Nanobody Variants against a Microviridae Nonstructural Protein

The target is a nonstructural protein from Microviridae sp., and the chain shown may be one domain of it: MVLNAYSIYDVKAANYRTPFFCSTNGMATRMFSDLAADQQSIVFKHPDDFKLYFIGTFDDYSGELDRVNVPEFLATASDFMAKA
The binder is a nanobody (VHH) of 126 residues, which starts out as: EVQLLESGGGLVQAGDSLRLSCAASGRTFIIYAMGWFRQAPGKEREFVAAIELESGSTYYADSVKGRFTISRDNAKNTVYLQMNSLKPEDTAIYYCAAMHLLLAYDPPDQSNYMYWGQGTQVTVSS

Predicted complex (target, then binder):
Amino acid sequence: MVLNAYSIYDVKAANYRTPFFCSTNGMATRMFSDLAADQQSIVFKHPDDFKLYFIGTFDDYSGELDRVNVPEFLATASDFMAKA
Amino acid sequence: EVQLLESGGGLVQAGDSLRLSCAASGRTFIIYAMGWFRQAPGKEREFVAAIELESGSTYYADSVKGRFTISRDNAKNTVYLQMNSLKPEDTAIYYCAAMHLLLAYDPPDQSNYMYWGQGTQVTVSS
């Protein structure tokens, strides 16, 4: 099975977080949206600073990891915030 | 959301051993790593030990290597800190912390932990 690899970029720390894997962009986006809604989360507190990227694929049968040339932007956490 | 509850602190003599526990509850499936941090009076909070729950990889501050051991029981959503050969300088409030899997980065860095316990006092008399 081929899994998609994602990472959240922290603008203030200037780093990509440890990659995580989902089968679809929709699942990754939902997980990111849930994190952004958690009031204890630094993502909730600073939603403009955290951005979700697609970074490649992993085949769990062969063990092959294929990166994209450039991380593909999917969303900023503020995209999921309710308007105040 | 995740709640963390520490236990096992107390007063002991130098050279003694003590075992701390931290039980996680709530949405525990999102936890990447758990760790222990400590704060002595008048000092900044410092890293002690951490463990990644899936891989079992462990991290230790230099000051506790060889004396402290972190372990986990994933079935109970609990981590343990075995503290051997305790010294008066180990006296502190020990905090349990948990790292969200989407924000996982550099387990010794306390800024990467979003869930924290209330702390448990460890006092080591000479």
């Amino acid at each position: 099975m081929v899994l998609n690899a994602y990472s959240i970029y922290d603008v203030k720390a200037a780093n990509y977080r440890t990659p995580f894997f989902c089968s679809t962009n929709g699942m990754a986006t939902r997980m990111f949206s849930d994190l952004a809604a958690d009031q204890q989360s630094i993502v909730f507190k600073h939603p403009d600073d955290f951005k979700l990227y697609f970074i490649g694929t992993f085949d769990d049968y062969s063990g092959e990891l294929d990166r994209v040339n450039v991380p593909e932007f999917l969303a900023t956490a503020s995209d999921f915030m309710a308007k105040a | 959301e995740v709640q963390l509850l520490e236990s096992g602190g107390g007063l002991v003599q130098a050279g003694d051993s003590l075992r701390l526990s931290c039980a996680a509850s709530g949405r525990t499936f999102i936890i990447y790593a758990m760790g222990w941090f400590r704060q002595a009076p008048g000092k900044e909070r410092e890293f002690v030990a951490a463990i990644e729950l899936e891989s079992g990889s462990t991290y230790y501050a230099d000051s506790v290597k060889g004396r402290f051991t972190i372990s986990r029981d994933n079935a109970k959503n609990t981590v343990y800190l075995q503290m051997n050969s305790l010294k008066p300088e180990d006296t502190a409030i020990y905090y349990c912390a948990a790292m969200h899997l989407l924000l996982a980065y550099d387990p010794p860095d306390q800024s990467n932990y979003m869930y924290w316990g209330q702390g448990t006092q460890v006092t080591v008399s000479s």

Microviridae are small viruses with single-stranded DNA genomes that infect bacteria. The site on the target mixes greasy and polar surface. Its helices contribute Met31, Phe32, Asp34, Leu35, Ile42 and Val43, its strands Ile8, Asn15, Tyr16, Phe20 and Phe50, and its loops Arg17, Thr18, Asp38, Gln40 and Ser41. Nonpolar side chains offer a surface for other nonpolar groups, while Arg17 carries a positive charge and Asp34 and Asp38 negative ones.

In the starting model the nanobody meets this site mainly through its third loop, CDR3. Leu102 and Leu103 lie against the nonpolar residues, with His100 beside them on target Leu35. Ala104, Tyr105 and Asn112 reach Thr18, Asn15 and Arg17, while Met114 and Tyr115 sit near Asp38. The structures and the outcomes below are all computed: a prediction model's interface score, not a laboratory assay, decides how each variant fares. Each variant is built on the working design, meaning the best one so far.

The first variant carries p.Leu103Gln in CDR3. Leu103 rests against target Leu35, Val43 and Phe50, and its backbone hydrogen-bonds to target Arg17. The variant is expected to be a much weaker binder, and the working design stays as it is. The model gives no reliable placement for Gln103, so its new contacts cannot be read. A likely reason is that glutamine brings a polar amide to a pocket lined by nonpolar side chains.

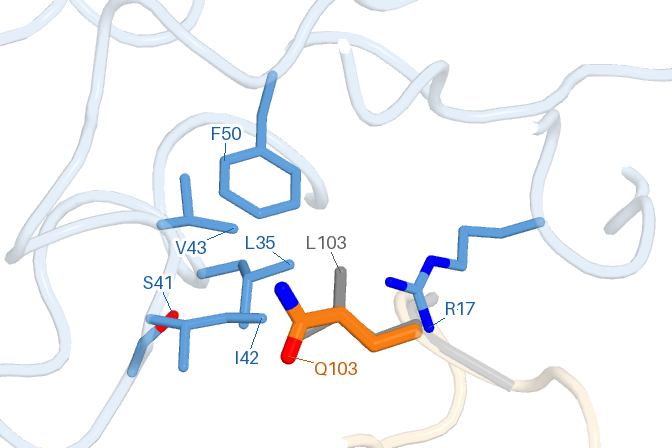
p.Leu103Gln laid onto the earlier design's pose, with the old side chain in gray, the new one in orange and target residues Arg17, Leu35, Ser41, Ile42, Val43 and Phe50 in blue. The close-ups each come from a single predicted structure, whose polar contacts are dashed; the text counts only contacts that most of the models share.

The next variant has p.His100Thr. His100, also in CDR3, lies against target Leu35. The swap is computed to be strongly unfavorable and is not kept. Where Thr100 would settle is uncertain in the model. Threonine is smaller than histidine and has no ring, so it probably covers Leu35 less well.

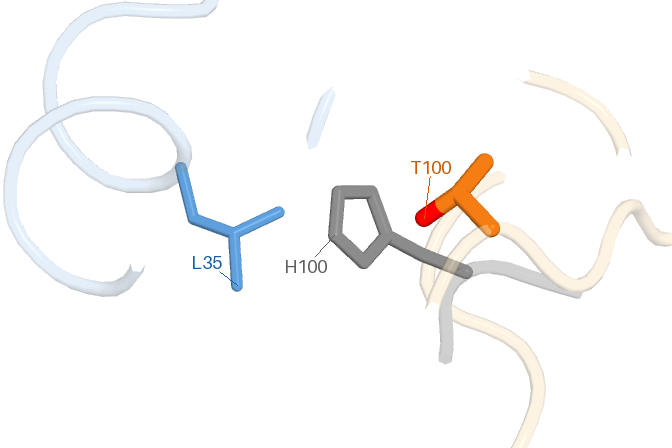
p.His100Thr beside target Leu35.

Tyr105 is the site of the third variant, p.Tyr105His. The tyrosine sits against target Asn15 and Arg17. This swap is predicted to be close to neutral, and with no gain to carry forward, the working design keeps its tyrosine. His105 still touches Arg17 and now hydrogen-bonds to Asn15. The smaller aromatic ring seems to trade some contact area for a polar contact, which would fit an even result.

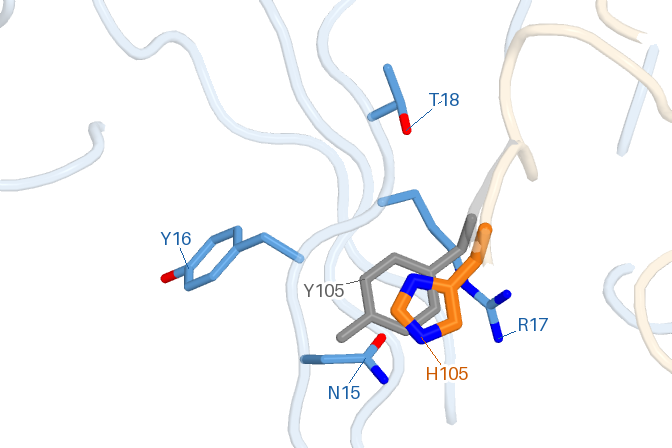
p.Tyr105His near target residues Asn15, Tyr16, Arg17 and Thr18.

Asn112, near the far end of CDR3, hydrogen-bonds to target Arg17. The variant p.Asn112Arg replaces this neutral side chain with a long, positively charged one. It is predicted to destabilize the complex severely, and Asn112 remains. The new arginine has no dependable position in the model, but two positive charges brought close together would be expected to repel, and this may be part of the cost.

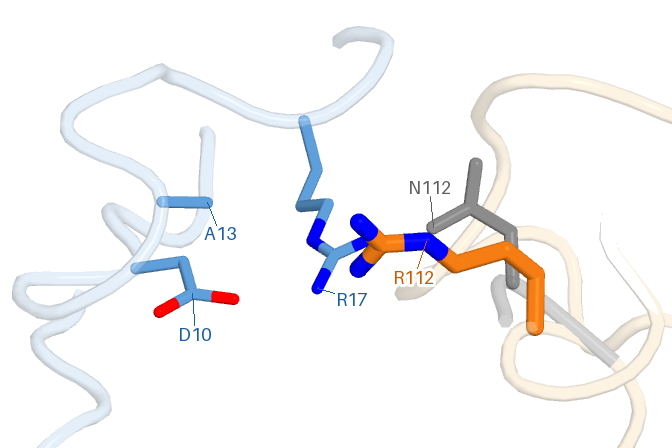
p.Asn112Arg with target residues Asp10, Ala13 and Arg17.

Position 105 returns with p.Tyr105Gln, again measured against a tyrosine that touches Asn15 and Arg17 of the target. This variant is expected to be a weaker binder and is set aside. Its contacts are not resolved with any confidence. Glutamine is polar, as histidine is, but it lacks an aromatic ring; losing the ring's flat surface over Arg17 may be what separates this result from the near-neutral histidine.

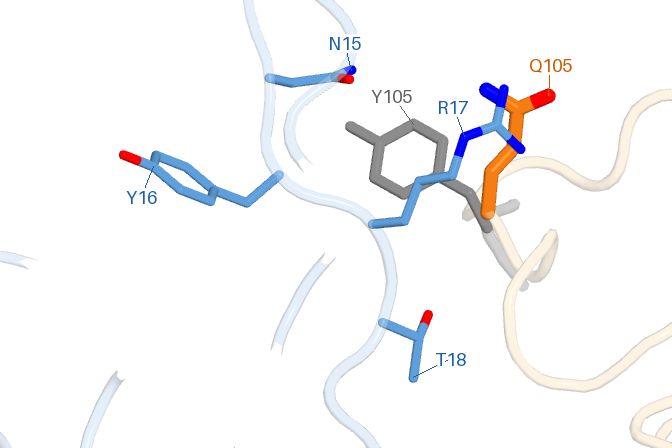
p.Tyr105Gln near target residues Asn15, Tyr16, Arg17 and Thr18.

A double variant follows, p.Leu102Ala/p.Tyr105Phe. Leu102 sits among target Ile8, Phe20, Met31 and Leu35, and Tyr105 keeps its contacts with Asn15 and Arg17. The pair is computed to be unfavorable, and neither swap is carried forward. The model is unsure of both new side chains. Alanine would fill much less of the nonpolar pocket and phenylalanine would lose tyrosine's hydroxyl, but the two changes were made together and their shares cannot be told apart.

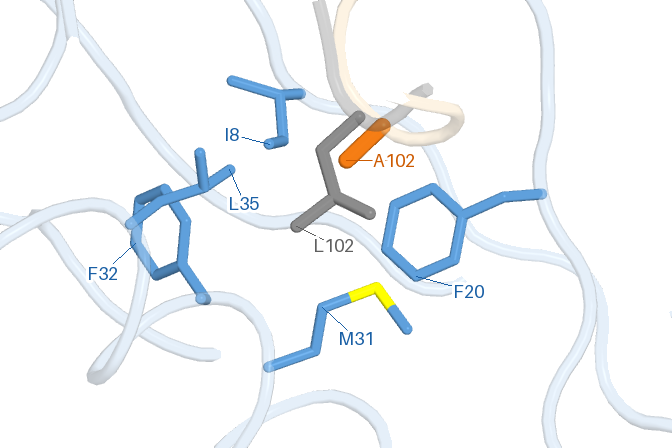
p.Leu102Ala with target residues Ile8, Phe20, Met31, Phe32 and Leu35.

Another double variant is p.Leu101Val/p.Ala104Ser. Leu101 makes only slight contact with target Thr18 and Phe20. Ala104 matters through its backbone, which hydrogen-bonds to Thr18, including one bond from backbone to backbone. The variant is predicted to destabilize the complex by a large margin, and the working design is unchanged. Neither new residue can be placed with confidence. Both swaps are modest in size, so the scale of the loss is hard to explain; a disturbed loop backbone is one possibility, and the pair does not show which swap would be responsible.

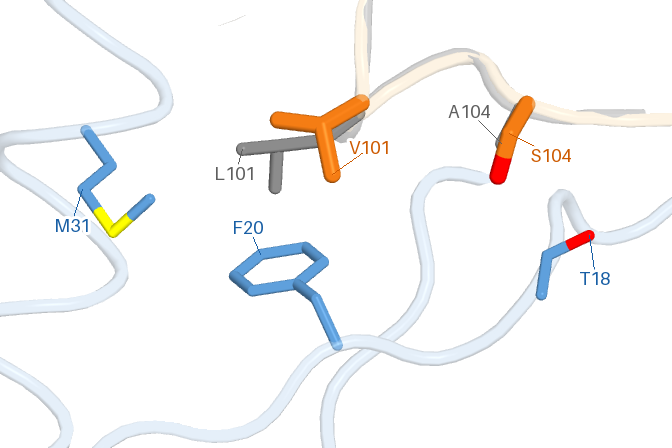
p.Leu101Val/p.Ala104Ser with target residues Thr18, Phe20 and Met31.

With p.Leu103Phe, position 103 stays nonpolar but becomes larger and aromatic. The leucine it replaces touches Leu35, Val43 and Phe50 of the target, and its backbone bonds to Arg17. The variant is expected to be a weaker binder, so Leu103 stays. No trustworthy contacts emerge for Phe103. Since the swap keeps the greasy character, the added bulk is the likelier problem, with the ring perhaps too big for the space leucine occupies.

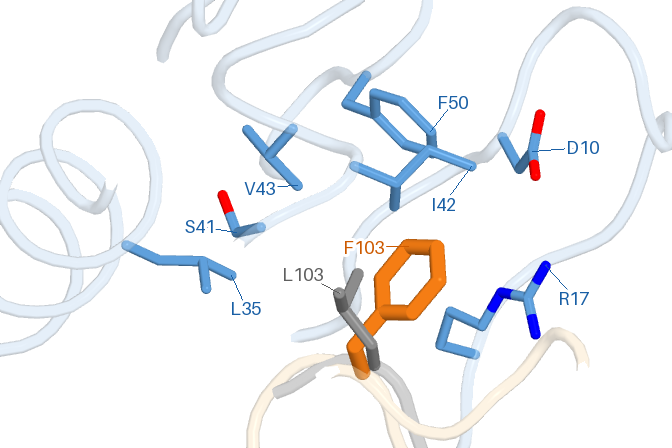
p.Leu103Phe with target residues Asp10, Arg17, Leu35, Ser41, Ile42, Val43 and Phe50.

Toward the end of CDR3, Met114 lies against target Leu35, Asp38 and Ser41. The variant p.Met114Thr puts a shorter, more polar side chain there. It is computed to be favorable, and Thr114 becomes part of the working design. The new residue touches Gln40 and Ser41 and gives up the contacts with Leu35 and Asp38. A small side chain with a hydroxyl may simply suit these polar neighbors better than a long, greasy one.

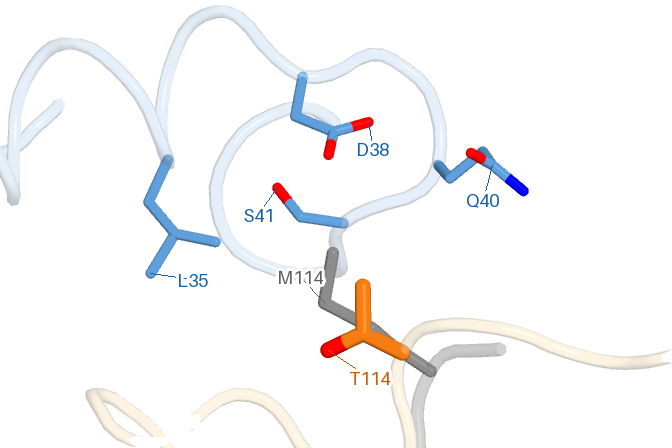
p.Met114Thr with target residues Leu35, Asp38, Gln40 and Ser41.

In the updated working design, Tyr115 hydrogen-bonds to target Asp38 and also lies against Asp38 and Gln40. The variant p.Tyr115Arg offers a positive charge to that aspartate. It is predicted to destabilize the complex, and Tyr115 is retained. Arg115 does form a salt bridge with Asp38, and elsewhere Tyr105 gains a hydrogen bond to Asn15, while binder Glu1 no longer sits close to the like charge of Asp38. Against these apparent gains, Leu103 loses its contact with Phe50. The loss of tyrosine's broad ring may also count, but the contacts alone do not settle why the result is worse.

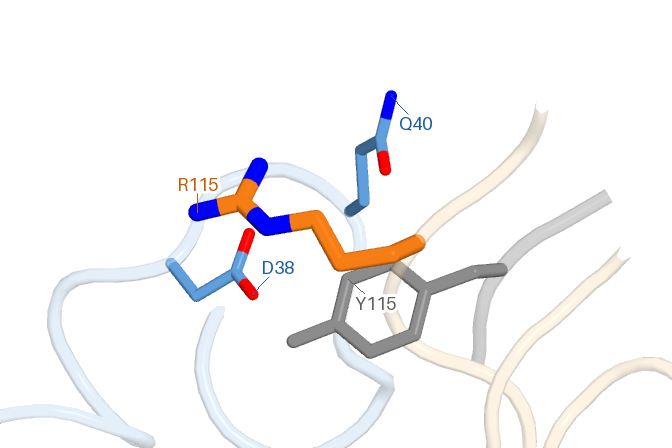
p.Tyr115Arg with target residues Asp38 and Gln40.

The double variant p.His100Asn/p.Leu103Gln changes two residues that both touch target Leu35; Leu103 also reaches Val43 and Phe50 and bonds to Arg17 through its backbone. It is expected to be a far weaker binder, and the working design stands. The model does not fix either new side chain. The p.Leu103Gln swap had a similarly large cost when made alone, so it may account for much of this one, and the effect of asparagine at position 100 remains unknown. Both swaps put polar amides near nonpolar Leu35.

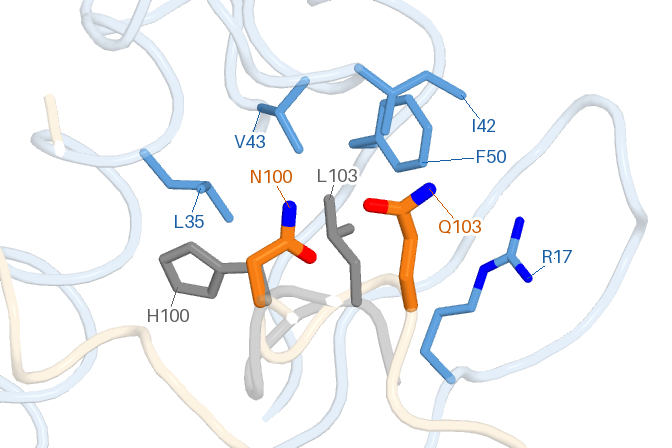
p.His100Asn/p.Leu103Gln with target residues Arg17, Leu35, Ile42, Val43 and Phe50.

Next comes p.Leu102Ile/p.Leu103Phe, which keeps both positions nonpolar but alters their shapes. Leu102 contacts Ile8, Phe20, Met31 and Leu35 on the target, and Leu103 contacts Leu35, Val43 and Phe50 while its backbone holds Arg17. The pair is computed to be strongly unfavorable, and both leucines remain. The predicted placement is too uncertain to supply new contacts. Isoleucine has the same number of atoms as leucine but branches closer to the backbone, so shape may matter here as well as greasiness. Phenylalanine at 103 was already unfavorable alone, and the pair leaves isoleucine's share open.

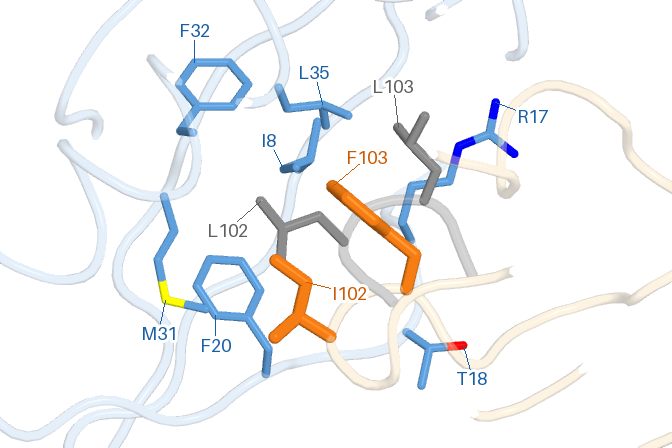
p.Leu102Ile/p.Leu103Phe with target residues Ile8, Arg17, Thr18, Phe20, Met31, Phe32 and Leu35.

The variant p.Ala104Leu/p.Thr114His enlarges two small residues. Ala104 holds Thr18 through its backbone, and Thr114 touches Gln40 and Ser41. The result is predicted to be much less stable, so neither swap is adopted. There is no dependable view of Leu104 or His114. Added bulk at either place could push the loop away from the target, though the paired change cannot say where the trouble lies.

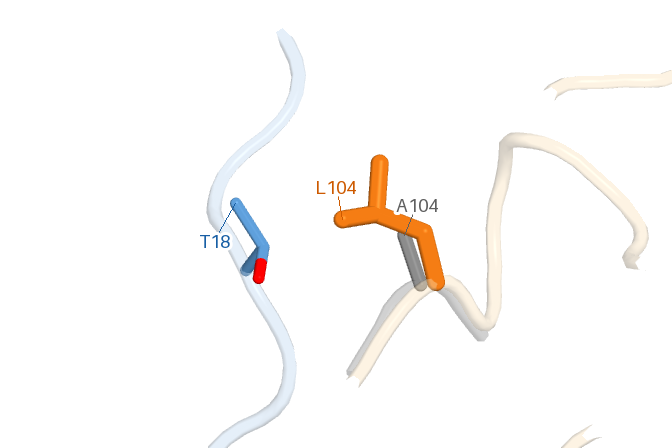
p.Ala104Leu with target residue Thr18.

Two contact residues change in p.Leu102Ser/p.Tyr105Arg: Leu102, among Ile8, Phe20, Met31 and Leu35, and Tyr105, against Asn15 and Arg17. This variant is expected to be a much weaker binder and is not carried forward. The new side chains lack a confident position. Serine is small and polar where the target is greasy, and arginine places a positive charge near target Arg17. Either could hurt, and their effects are not separated.

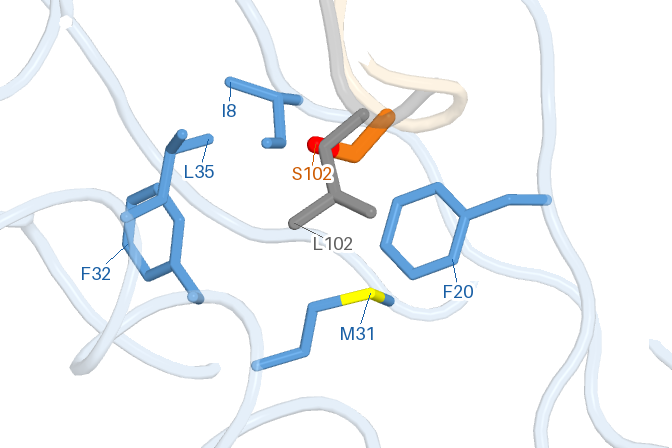
p.Leu102Ser with target residues Ile8, Phe20, Met31, Phe32 and Leu35.

The variant p.Leu102Phe tests a larger nonpolar side chain by itself, in place of a leucine that touches Ile8, Phe20, Met31 and Leu35. It is computed to be unfavorable, and Leu102 stays. Here the model does show the new contacts: Phe102 keeps all four and adds Phe32. More contacts therefore do not bring a better prediction. The bulky ring may fit only with some strain, which a contact list would not reveal.

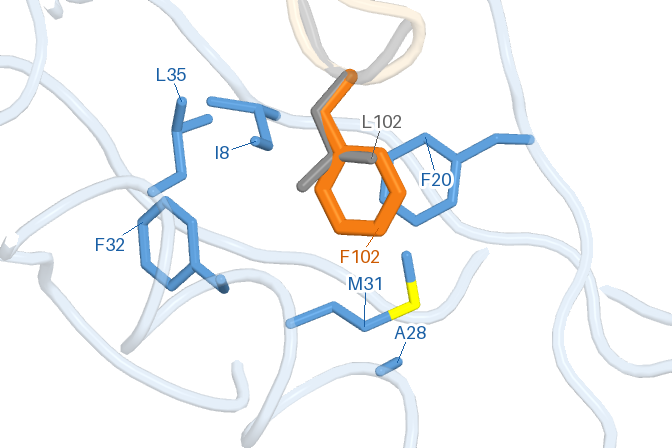
p.Leu102Phe with target residues Ile8, Phe20, Ala28, Met31, Phe32 and Leu35.

With p.Leu103Glu, a negative charge enters the spot where Leu103 meets Leu35, Val43 and Phe50 and its backbone bonds to Arg17. The variant is predicted to destabilize the complex greatly, and the working design is kept. The position of Glu103 is not reliable. Burying a charge against nonpolar side chains is usually costly, and Arg17 nearby evidently does not make up for it in the prediction.

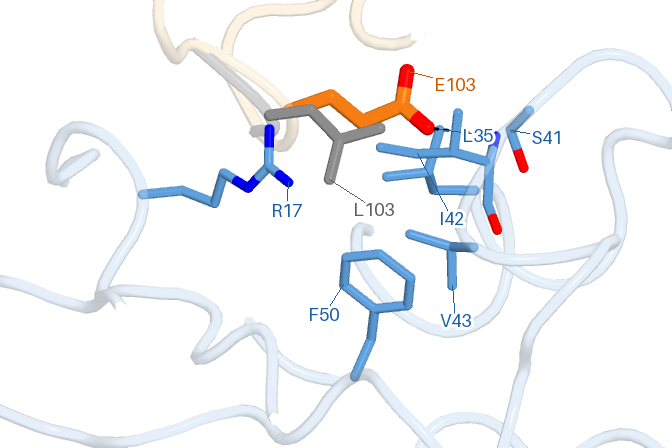
p.Leu103Glu with target residues Arg17, Leu35, Ser41, Ile42, Val43 and Phe50.

Met99 stands at the start of CDR3 and has no lasting contact with the target. The variant p.Met99Glu exchanges its greasy side chain for a negatively charged one. It is expected to be a stronger binder, and Glu99 joins Thr114 in the working design. The new residue makes no lasting contact either, so the interface offers no direct explanation for the gain.

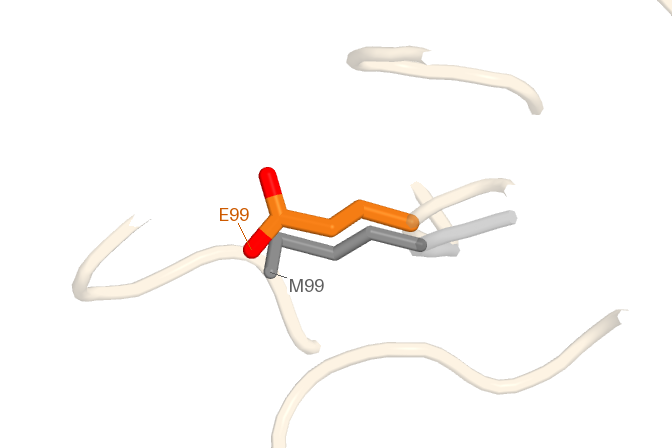
p.Met99Glu, with no target residue close enough to be drawn.

The variant p.Glu54Arg/p.Pro108Leu pairs a charge reversal in CDR2 with the loss of a proline in CDR3. Neither Glu54 nor Pro108 holds a steady contact with the target. The pair is predicted to stabilize the complex, and both swaps enter the working design. Arg54 and Leu108 also lack steady target contacts. The cause is therefore unclear, and the benefit belongs to the pair, not to either swap alone.

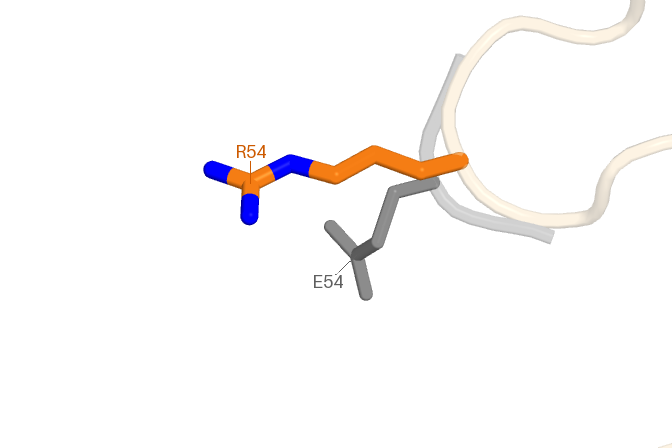
p.Glu54Arg, with no target residue close enough to be drawn.

In this working design Leu102 touches Ile8, Phe20, Met31, Phe32 and Leu35. The variant p.Leu102Val shortens it while keeping it nonpolar. The swap is computed to be strongly unfavorable, and leucine is retained. Val102 still meets four of the residues but loses Phe32. Elsewhere, Leu101 gains contact with Met31 and Tyr105 gains a hydrogen bond to Asn15. The smaller side chain probably fills the pocket less well, although the contact changes look modest beside so large a predicted loss.

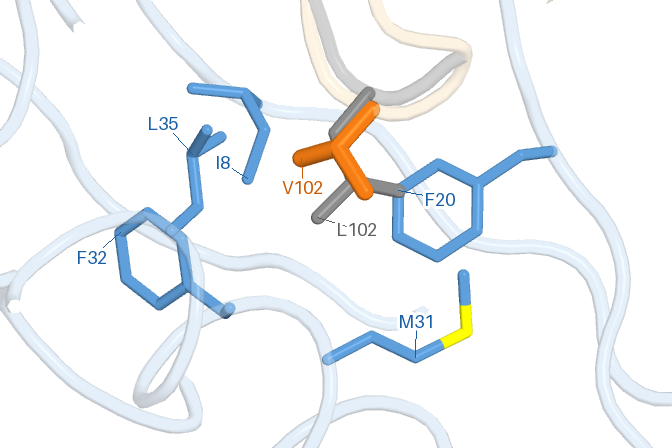
p.Leu102Val with target residues Ile8, Phe20, Met31, Phe32 and Leu35.

The best design overall is the one carrying p.Glu54Arg/p.Met99Glu/p.Pro108Leu/p.Met114Thr: EVQLLESGGGLVQAGDSLRLSCAASGRTFIIYAMGWFRQAPGKEREFVAAIELRSGSTYYADSVKGRFTISRDNAKNTVYLQMNSLKPEDTAIYYCAAEHLLLAYDPLDQSNYTYWGQGTQVTVSS

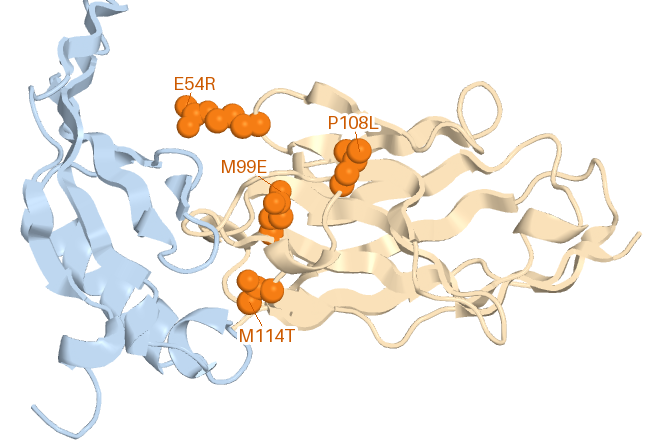
The whole final complex, with the target in pale blue, the binder in pale orange and the side chains that differ from the start shown as orange spheres.

This design is predicted to be a far stronger binder than the start, and its modelled interface is confident. The CDR3 contacts at positions 100, 102 to 105, 112 and 115 remain, and Thr114 touches Ser41. Leu101 lies against Phe20. From CDR1, Arg27 forms a salt bridge with target Asp34, and Tyr32 rests on Thr18.

The predictions favor a binder that places leucine at both 102 and 103, against the target's nonpolar surface. At 103, glutamine and glutamate are strongly disfavored and phenylalanine less so, which argues against polarity, charge and excess bulk. At 102, valine and phenylalanine each lose when tried alone, so neither a shorter nor a bulkier nonpolar side chain replaces leucine; alanine, isoleucine and serine were seen only within losing pairs. Histidine at 100 suits Leu35 better than threonine does, while asparagine there was never isolated.

Around Arg17, the predictions favor neutral asparagine at 112 over arginine, and an aromatic ring at 105. Tyrosine and histidine come out about even there, and glutamine is worse. Arginine at 105 appeared only in a losing pair, so caution about a positive charge there is tentative. Ala104 offers its backbone to Thr18, and keeping it small is a reasonable but unproven choice, since both of its replacements came with a second swap.

Near Asp38, Gln40 and Ser41, tyrosine at 115 is preferred to arginine, even though arginine gains a salt bridge, and threonine at 114 is preferred to methionine. Away from the contacts, glutamate at 99 helps by itself, and arginine at 54 helps together with leucine at 108, for reasons the interface does not show. The broad lesson is to match size and polarity to each part of the site, and not to judge a swap by its number of contacts or by a single new charge pair.